Researcher: The target is a DUF1488 family protein from Noviherbaspirillum: MDNSTPTRRTPDGVIFSINIDAQERECLISREALNTLSQLKNIDSSDADSLELFKAFETFIRPVAHSLLGGRVLQTPLQLTPQNMNDAYRSR

The starting binder is a nanobody, numbered sequentially along its chain: DVQLVESGGGLVQPGGSLRLSCAASGDIVSILDMGWYRQAPGKQRELVATIFLSGAIYYADSVKGRFTISRDNAKNTVYLQMNSLRPEDTAVYYCNADVLTIGGGLIEYWGQGTLVTVSS

How does it sit?

Modeller: All structures and binding effects here are computed predictions, not laboratory measurements. The binder's Asp33, Tyr37, Asn96 and Asp98 make polar contacts with target Lys41, while its Leu47, Thr50, Phe52 and Tyr58 surround target Ile43. In CDR3, Leu106 rests on target Phe60, and Asp98 and Glu108 pair with target Arg92. This design is the reference until a mutant improves on it.

Researcher: Any binding penalty from Asp33→Ser in CDR1 with Gly104→Pro in CDR3?

Modeller: None; the prediction is a gain, and this becomes the reference. Ser33 gives up the salt bridge to target Lys41, and position 104 has no steady contact either way. Elsewhere, binder Tyr58 gains a hydrogen bond to target Glu52, and binder Asp61 no longer crowds target Asp44's like charge. Proline may stiffen the loop, but neither substitution can be credited alone.

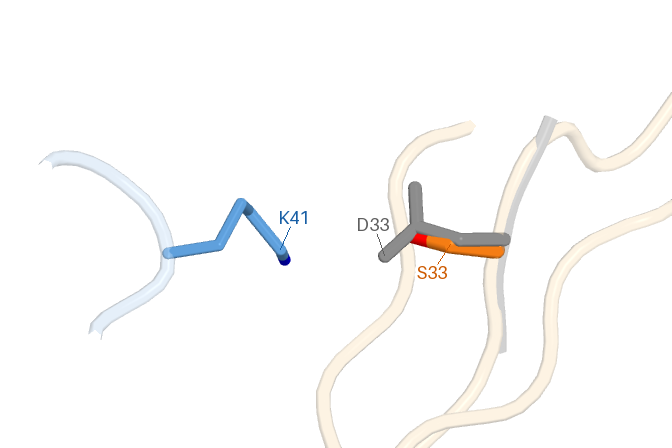
Asp33→Ser beside target Lys41, with the old side chain gray, the new one orange and target residues blue. Here and below, any dashes link polar atoms that lie close in one sampled model; the text goes by what most predictions agree on, which may be fewer bonds.

Researcher: Is the mutant with Ser54→Asp in CDR2 and Glu108→Thr worse at binding than the reference?

Modeller: Yes, far worse in prediction, with no reliable placement. Ser54 only grazes the target, but Glu108 forms salt bridges with target Lys41 and Arg92 and a hydrogen bond with Tyr89. Short, neutral threonine cannot replace those bridges, a plausible cause, though Asp54 may contribute.

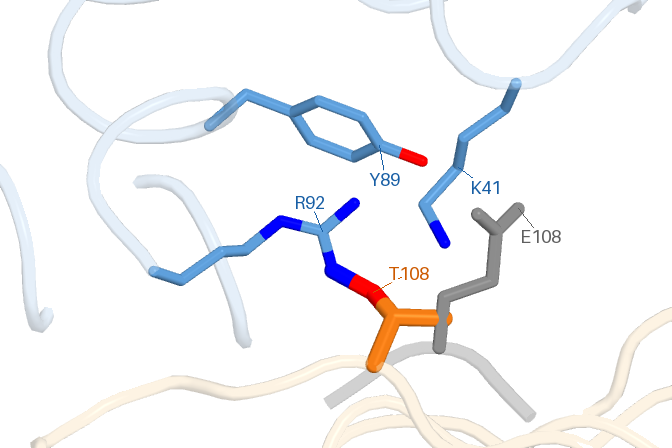
Glu108→Thr with target Lys41, Tyr89 and Arg92.

Researcher: Tell me whether Thr50→Phe in CDR2 with Leu106→Tyr affects binding.

Modeller: It seems to: predicted binding weakens sharply. Thr50 lies against target Ile43 and Leu106 against target Phe60. Either aromatic ring could overfill its space, but the mutant's position is too uncertain to tell.

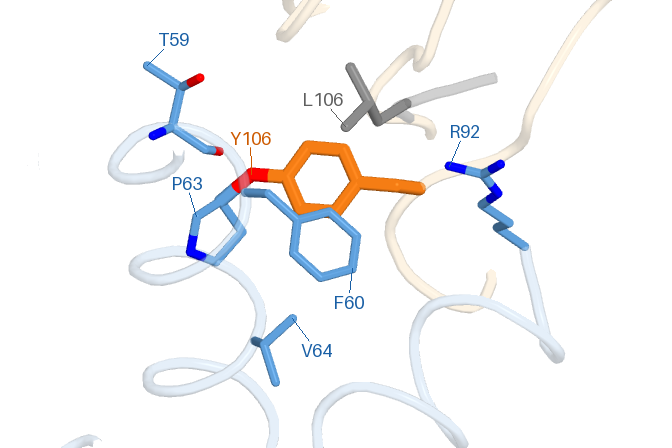
Leu106→Tyr with target Thr59, Phe60, Pro63, Val64 and Arg92.

Researcher: What consequence does Ile102→Ser in CDR3 have?

Modeller: Essentially none on computed binding, so the reference stays. Neither side chain keeps in touch with the target, which probably explains why a polar one serves as well as a hydrophobic one.

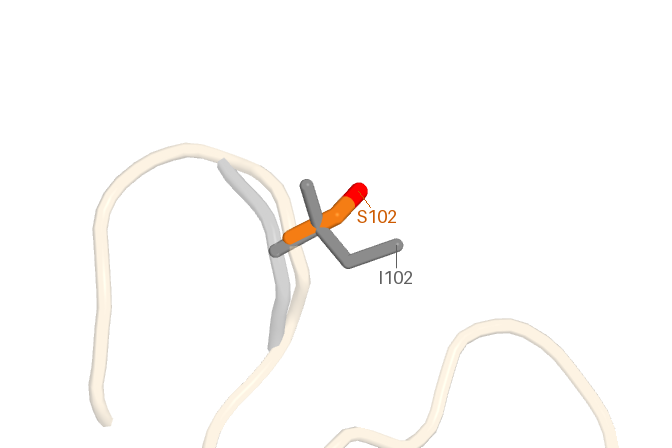
Ile102→Ser, with no target residue close enough to draw.

Researcher: Up, down or flat: binding after Ala56→Ser in CDR2?

Modeller: Predicted to go far down, without a settled binding mode. The binder's alanine brushes target Glu52 and the target's own Ala56. A hydroxyl may be unwelcome against nonpolar surface, though such light contact hardly explains so large a drop.

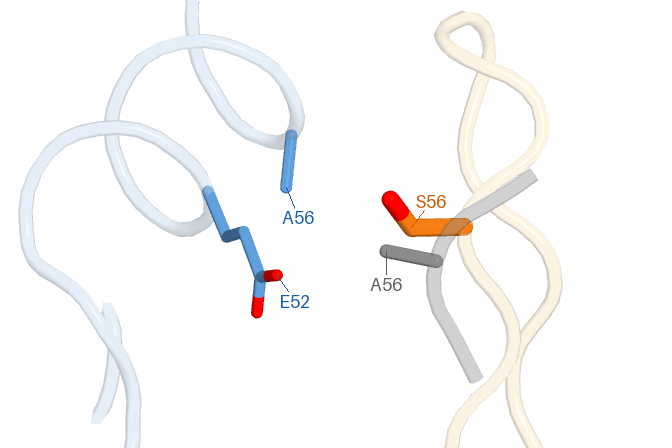
Binder Ala56→Ser with target Glu52 and Ala56.

Researcher: Does binding get worse or better with Asn96→Ser and Leu106→Val, both in CDR3?

Modeller: Much worse, most likely; no dependable complex is predicted. Asn96 hydrogen-bonds to target Lys41, and Leu106 covers target Phe60. Both replacements are shorter, so either might fall short of its partner.

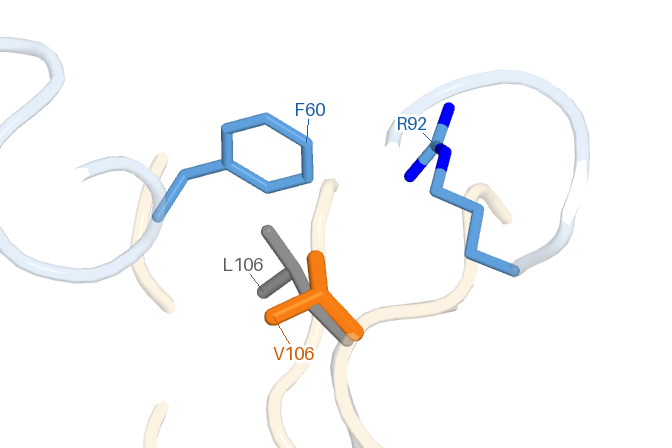
Leu106→Val laid onto the earlier design's pose, with target Phe60 and Arg92.

Researcher: Any penalty from Leu53→Ile in CDR2?

Modeller: Yes, a heavy predicted penalty, and the docking becomes uncertain. The binder's Leu53 has no lasting target contact, so contacts don't explain it. Isoleucine branches nearer the backbone and might alter the loop's shape.

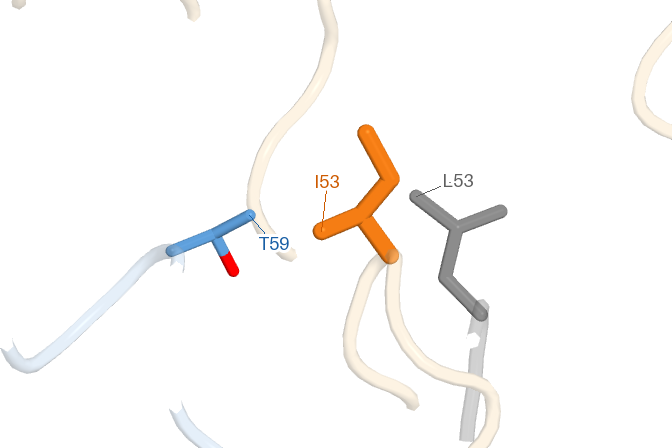
Binder Leu53→Ile near target Thr59.

Researcher: Is the mutant with Pro104→Leu and Glu108→Asp worse than the reference?

Modeller: Yes, it is modelled as far worse, with no clear placement. Aspartate keeps the charge but is one carbon shorter, perhaps too short for target Lys41, Tyr89 and Arg92. Pro104 makes no steady contact, yet losing its rigidity could matter too.

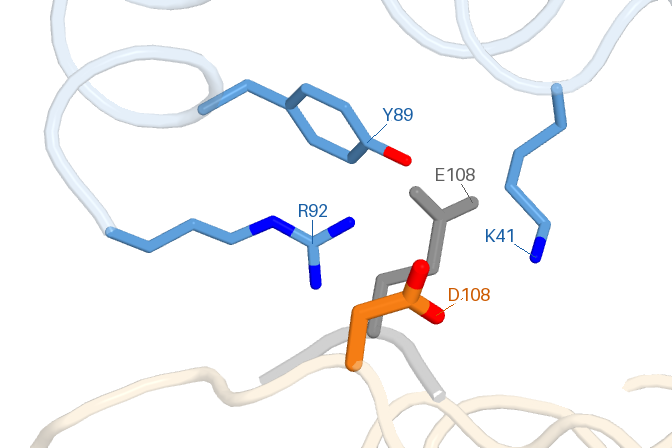
Glu108→Asp with target Lys41, Tyr89 and Arg92.

Researcher: Tell me whether Tyr58→His in CDR2 with Leu106→Trp affects binding.

Modeller: It seems to: computed binding falls steeply, leaving no trustworthy arrangement. Histidine may not reproduce Tyr58's packing against target Ile43 and its hydrogen bond to Glu52. Tryptophan is much bulkier than the leucine beside target Phe60. Either could be responsible.

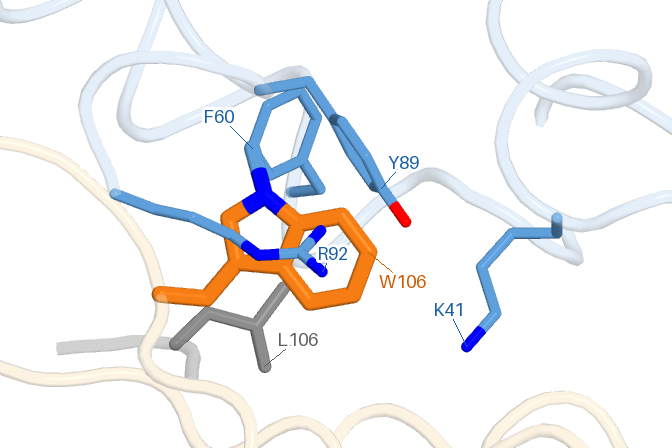
Leu106→Trp with target Lys41, Phe60, Tyr89 and Arg92.

Researcher: What consequence does Val29→Ser in CDR1 with Leu53→Ile have?

Modeller: Predicted binding becomes stronger, and both substitutions enter the reference. Position 29 has no steady contact before or after, and Ile53 just grazes target Thr59, but the whole binder shifts. Its Leu32 now meets target Phe57, and its Leu100 meets Thr59 and Phe60. Salt bridges to target Arg92 and the hydrogen bond to Glu52 go, suggesting that hydrophobic packing outweighs them. Since Leu53→Ile alone fares badly, Ser29 evidently changes the picture, though its solo effect is unknown.

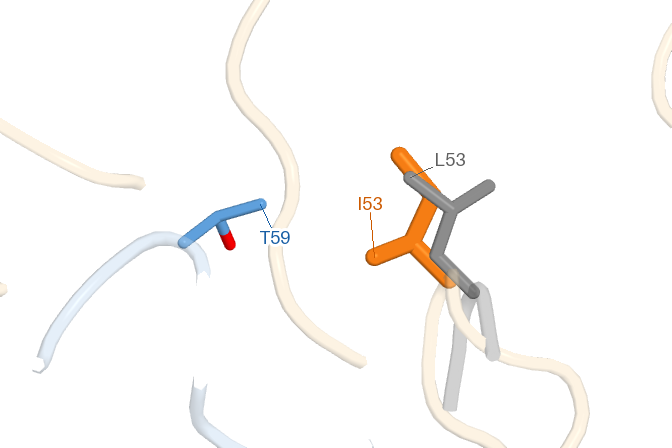
Binder Leu53→Ile beside target Thr59.

Researcher: Up, down or flat after Pro104→Gly with Glu108→Asn?

Modeller: Far down in the prediction, with no convincing fit. In the shifted reference, Pro104 nestles against target Pro63, Val64 and Ser67, while Glu108 only skims target Arg90. Glycine removes both the ring's surface and its stiffness, making it the likelier culprit, though the pair isn't separated.

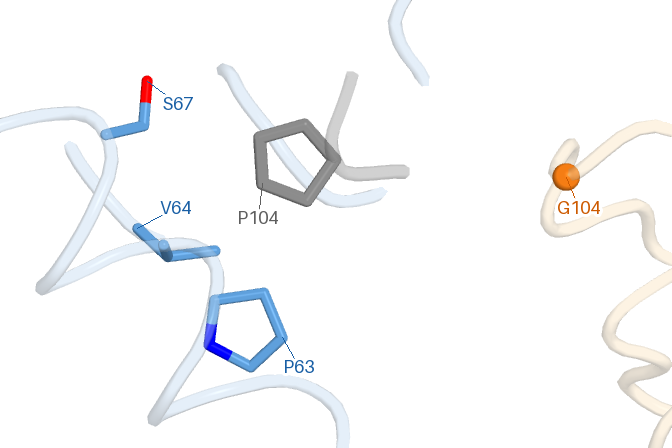
Pro104→Gly laid onto the earlier design's pose, with target Pro63, Val64 and Ser67.

Researcher: Worse or better with Ser33→Ile and Tyr58→Gly?

Modeller: Far worse, most likely; the modelled binder finds no definite position. Ser33 now hydrogen-bonds to target Lys41, which isoleucine's side chain cannot do. Glycine removes the ring that covers target Ile43 and Leu53. Either loss might suffice.

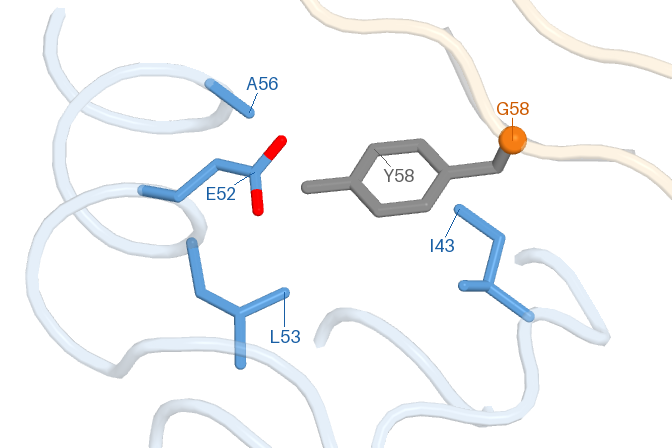
Tyr58→Gly laid onto the earlier design's pose, with target Ile43, Glu52, Leu53 and Ala56.

Researcher: Any penalty from Pro104→Met with Glu108→Asn?

Modeller: Yes, a large predicted one, with the placement unresolved. Methionine is hydrophobic but flexible, and may not sit against target Pro63, Val64 and Ser67 as proline does. Asn108 again shares the suspicion.

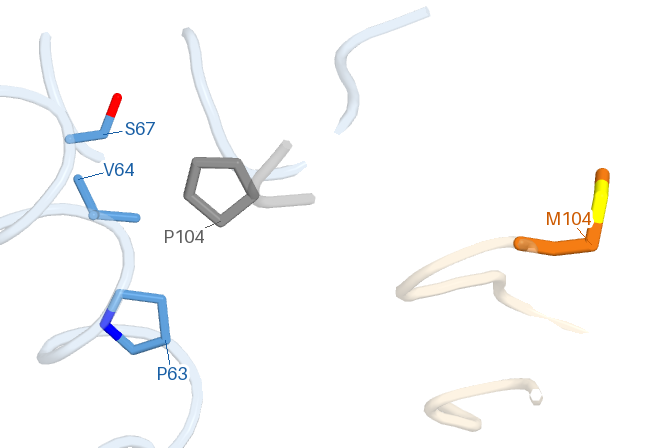
Pro104→Met laid onto the earlier design's pose, with target Pro63, Val64 and Ser67.

Researcher: Is the Ser54→Gln mutant worse than the reference?

Modeller: No, it is computed to be about equivalent, and Ser54 stays. Serine brushes target Lys55 and Ala56; glutamine brushes Lys55, Glu58 and Thr59, while the two chains' Ala56 residues draw together. Position 54 seems peripheral enough to accept a longer neutral side chain.

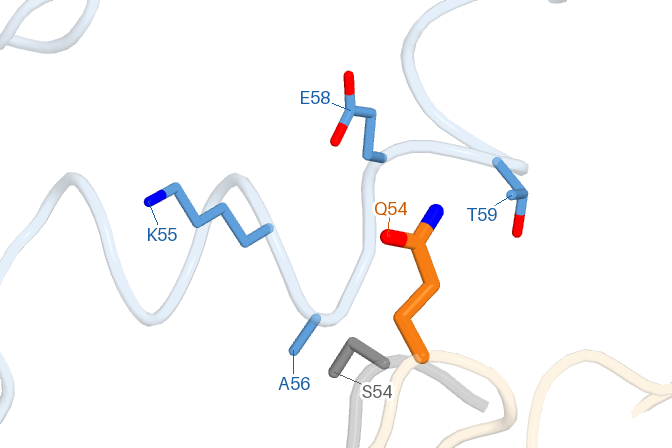
Ser54→Gln with target Lys55, Ala56, Glu58 and Thr59.

Researcher: Tell me whether Pro104→Val alone affects binding.

Modeller: It seems to: predicted binding weakens greatly, and the docking is unreliable. This isolates position 104. Valine is similar in size and also nonpolar, so the fit against target Pro63, Val64 and Ser67 probably depends on proline's ring shape or backbone constraint.

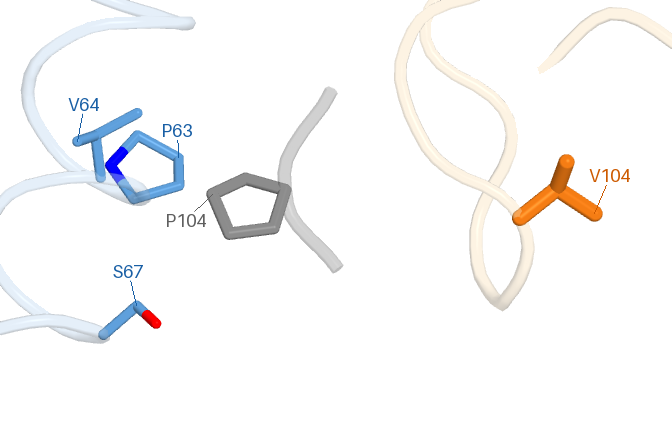
Pro104→Val laid onto the earlier design's pose, with target Pro63, Val64 and Ser67.

Researcher: What consequence does Ala56→Ile have?

Modeller: Modelled binding becomes stronger, making this the reference. Where alanine hardly reaches, isoleucine fits against target Glu52, Lys55 and Ala56, and binder Ile107 also gains contact with target Arg92. Glutamate and lysine have hydrocarbon stems, so a nonpolar partner can suit them, which is consistent with serine's poor showing here.

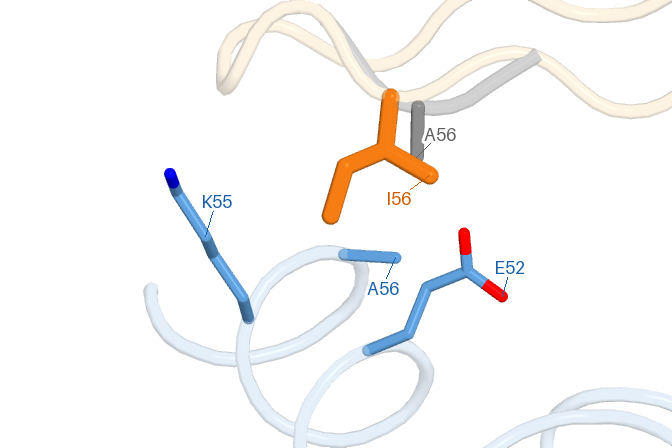
Binder Ala56→Ile with target Glu52, Lys55 and Ala56.

Researcher: Up, down or flat after Phe52→Ile in CDR2 with Gly105→Ile in CDR3?

Modeller: Predicted to go sharply down, with no credible complex. Phe52 spans target Lys41, Ile43, Ala56 and Phe57, which isoleucine probably cannot match. Gly105 lightly touches target Phe60, Ala88 and Ser91, where a side chain might clash. The blame can't be divided.

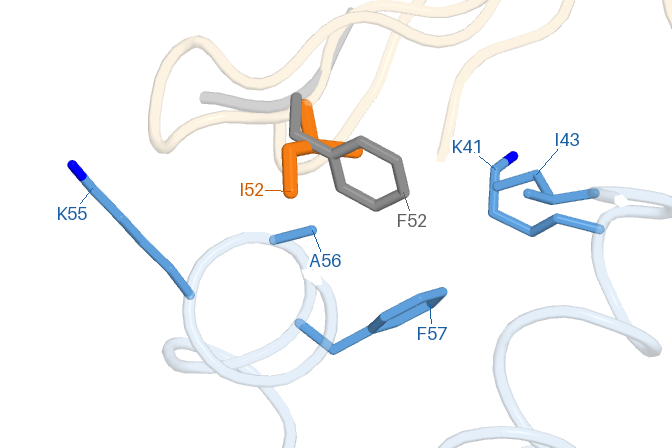
Phe52→Ile laid onto the earlier design's pose, with target Lys41, Ile43, Lys55, Ala56 and Phe57.

Researcher: Worse or better with Phe52→Tyr?

Modeller: Much worse, most likely; the prediction settles on no clear orientation. The only addition is a hydroxyl, suggesting that the site between target Lys41, Ile43, Ala56 and Phe57 lacks room or a hydrogen-bond partner for it.

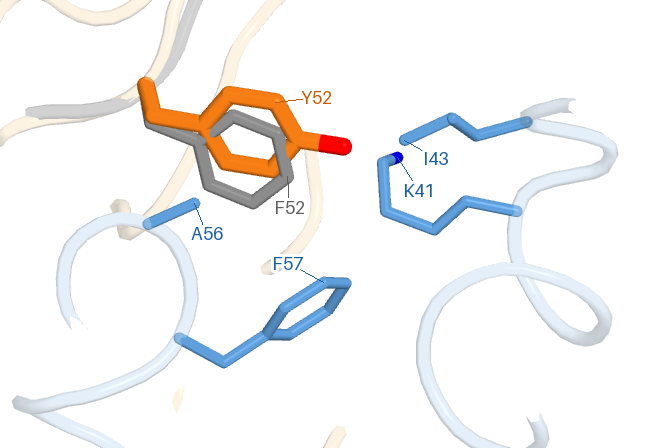
Phe52→Tyr laid onto the earlier design's pose, with target Lys41, Ile43, Ala56 and Phe57.

Researcher: Any penalty from Pro104→Trp?

Modeller: Yes, a predicted penalty, though milder than valine's. Tryptophan keeps contact with target Pro63 but loses Val64 and Ser67. Its broad ring may partly compensate for the missing proline.

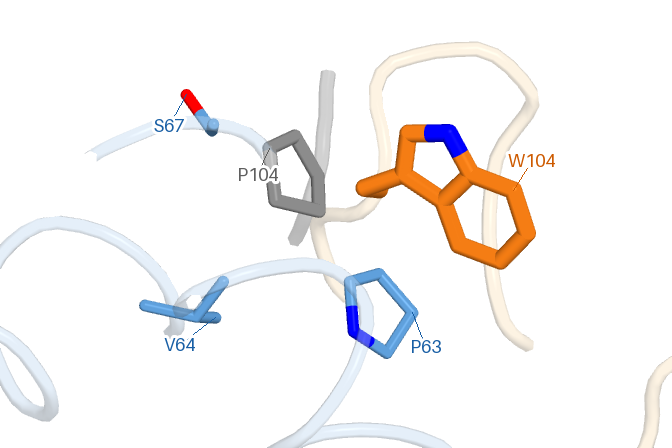
Pro104→Trp with target Pro63, Val64 and Ser67.

Researcher: Which design is best overall?

Modeller: The one carrying Val29→Ser, Asp33→Ser, Leu53→Ile, Ala56→Ile and Gly104→Pro. It is predicted to bind far better than the start, with moderate confidence in its interface. Its sequence is: DVQLVESGGGLVQPGGSLRLSCAASGDISSILSMGWYRQAPGKQRELVATIFISGIIYYADSVKGRFTISRDNAKNTVYLQMNSLRPEDTAVYYCNADVLTIGPGLIEYWGQGTLVTVSS

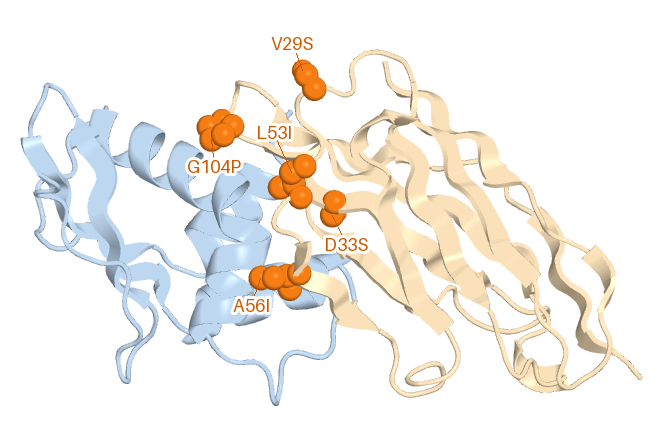
The final complex, target pale blue and binder pale orange, with side chains that differ from the start as orange spheres.

Researcher: What does this target want from a binder?

Modeller: The predictions favor polar partners for target Lys41, supplied by binder Ser33, Tyr37, Asn96 and Asp98, with close packing around them. Binder Leu47, Thr50, Phe52 and Tyr58 enclose target Ile43, nonpolar Ile56 lies along the target's Glu52–Ala56 stretch, and leucines 32, 100 and 106 cover target Phe57 and Phe60. Rigid Pro104 suits target Pro63, Val64 and Ser67. Salt bridges to target Arg92 appear dispensable in this arrangement.

On the binder, the predictions argue against a hydroxyl at 52 or 56, replacing Pro104, and Ile53 without Ser29. Resizing Leu106 or changing Tyr58 or Glu108 also looks risky, though that evidence comes only from paired substitutions. Binder positions 54 and 102 each tolerate a neutral polar replacement.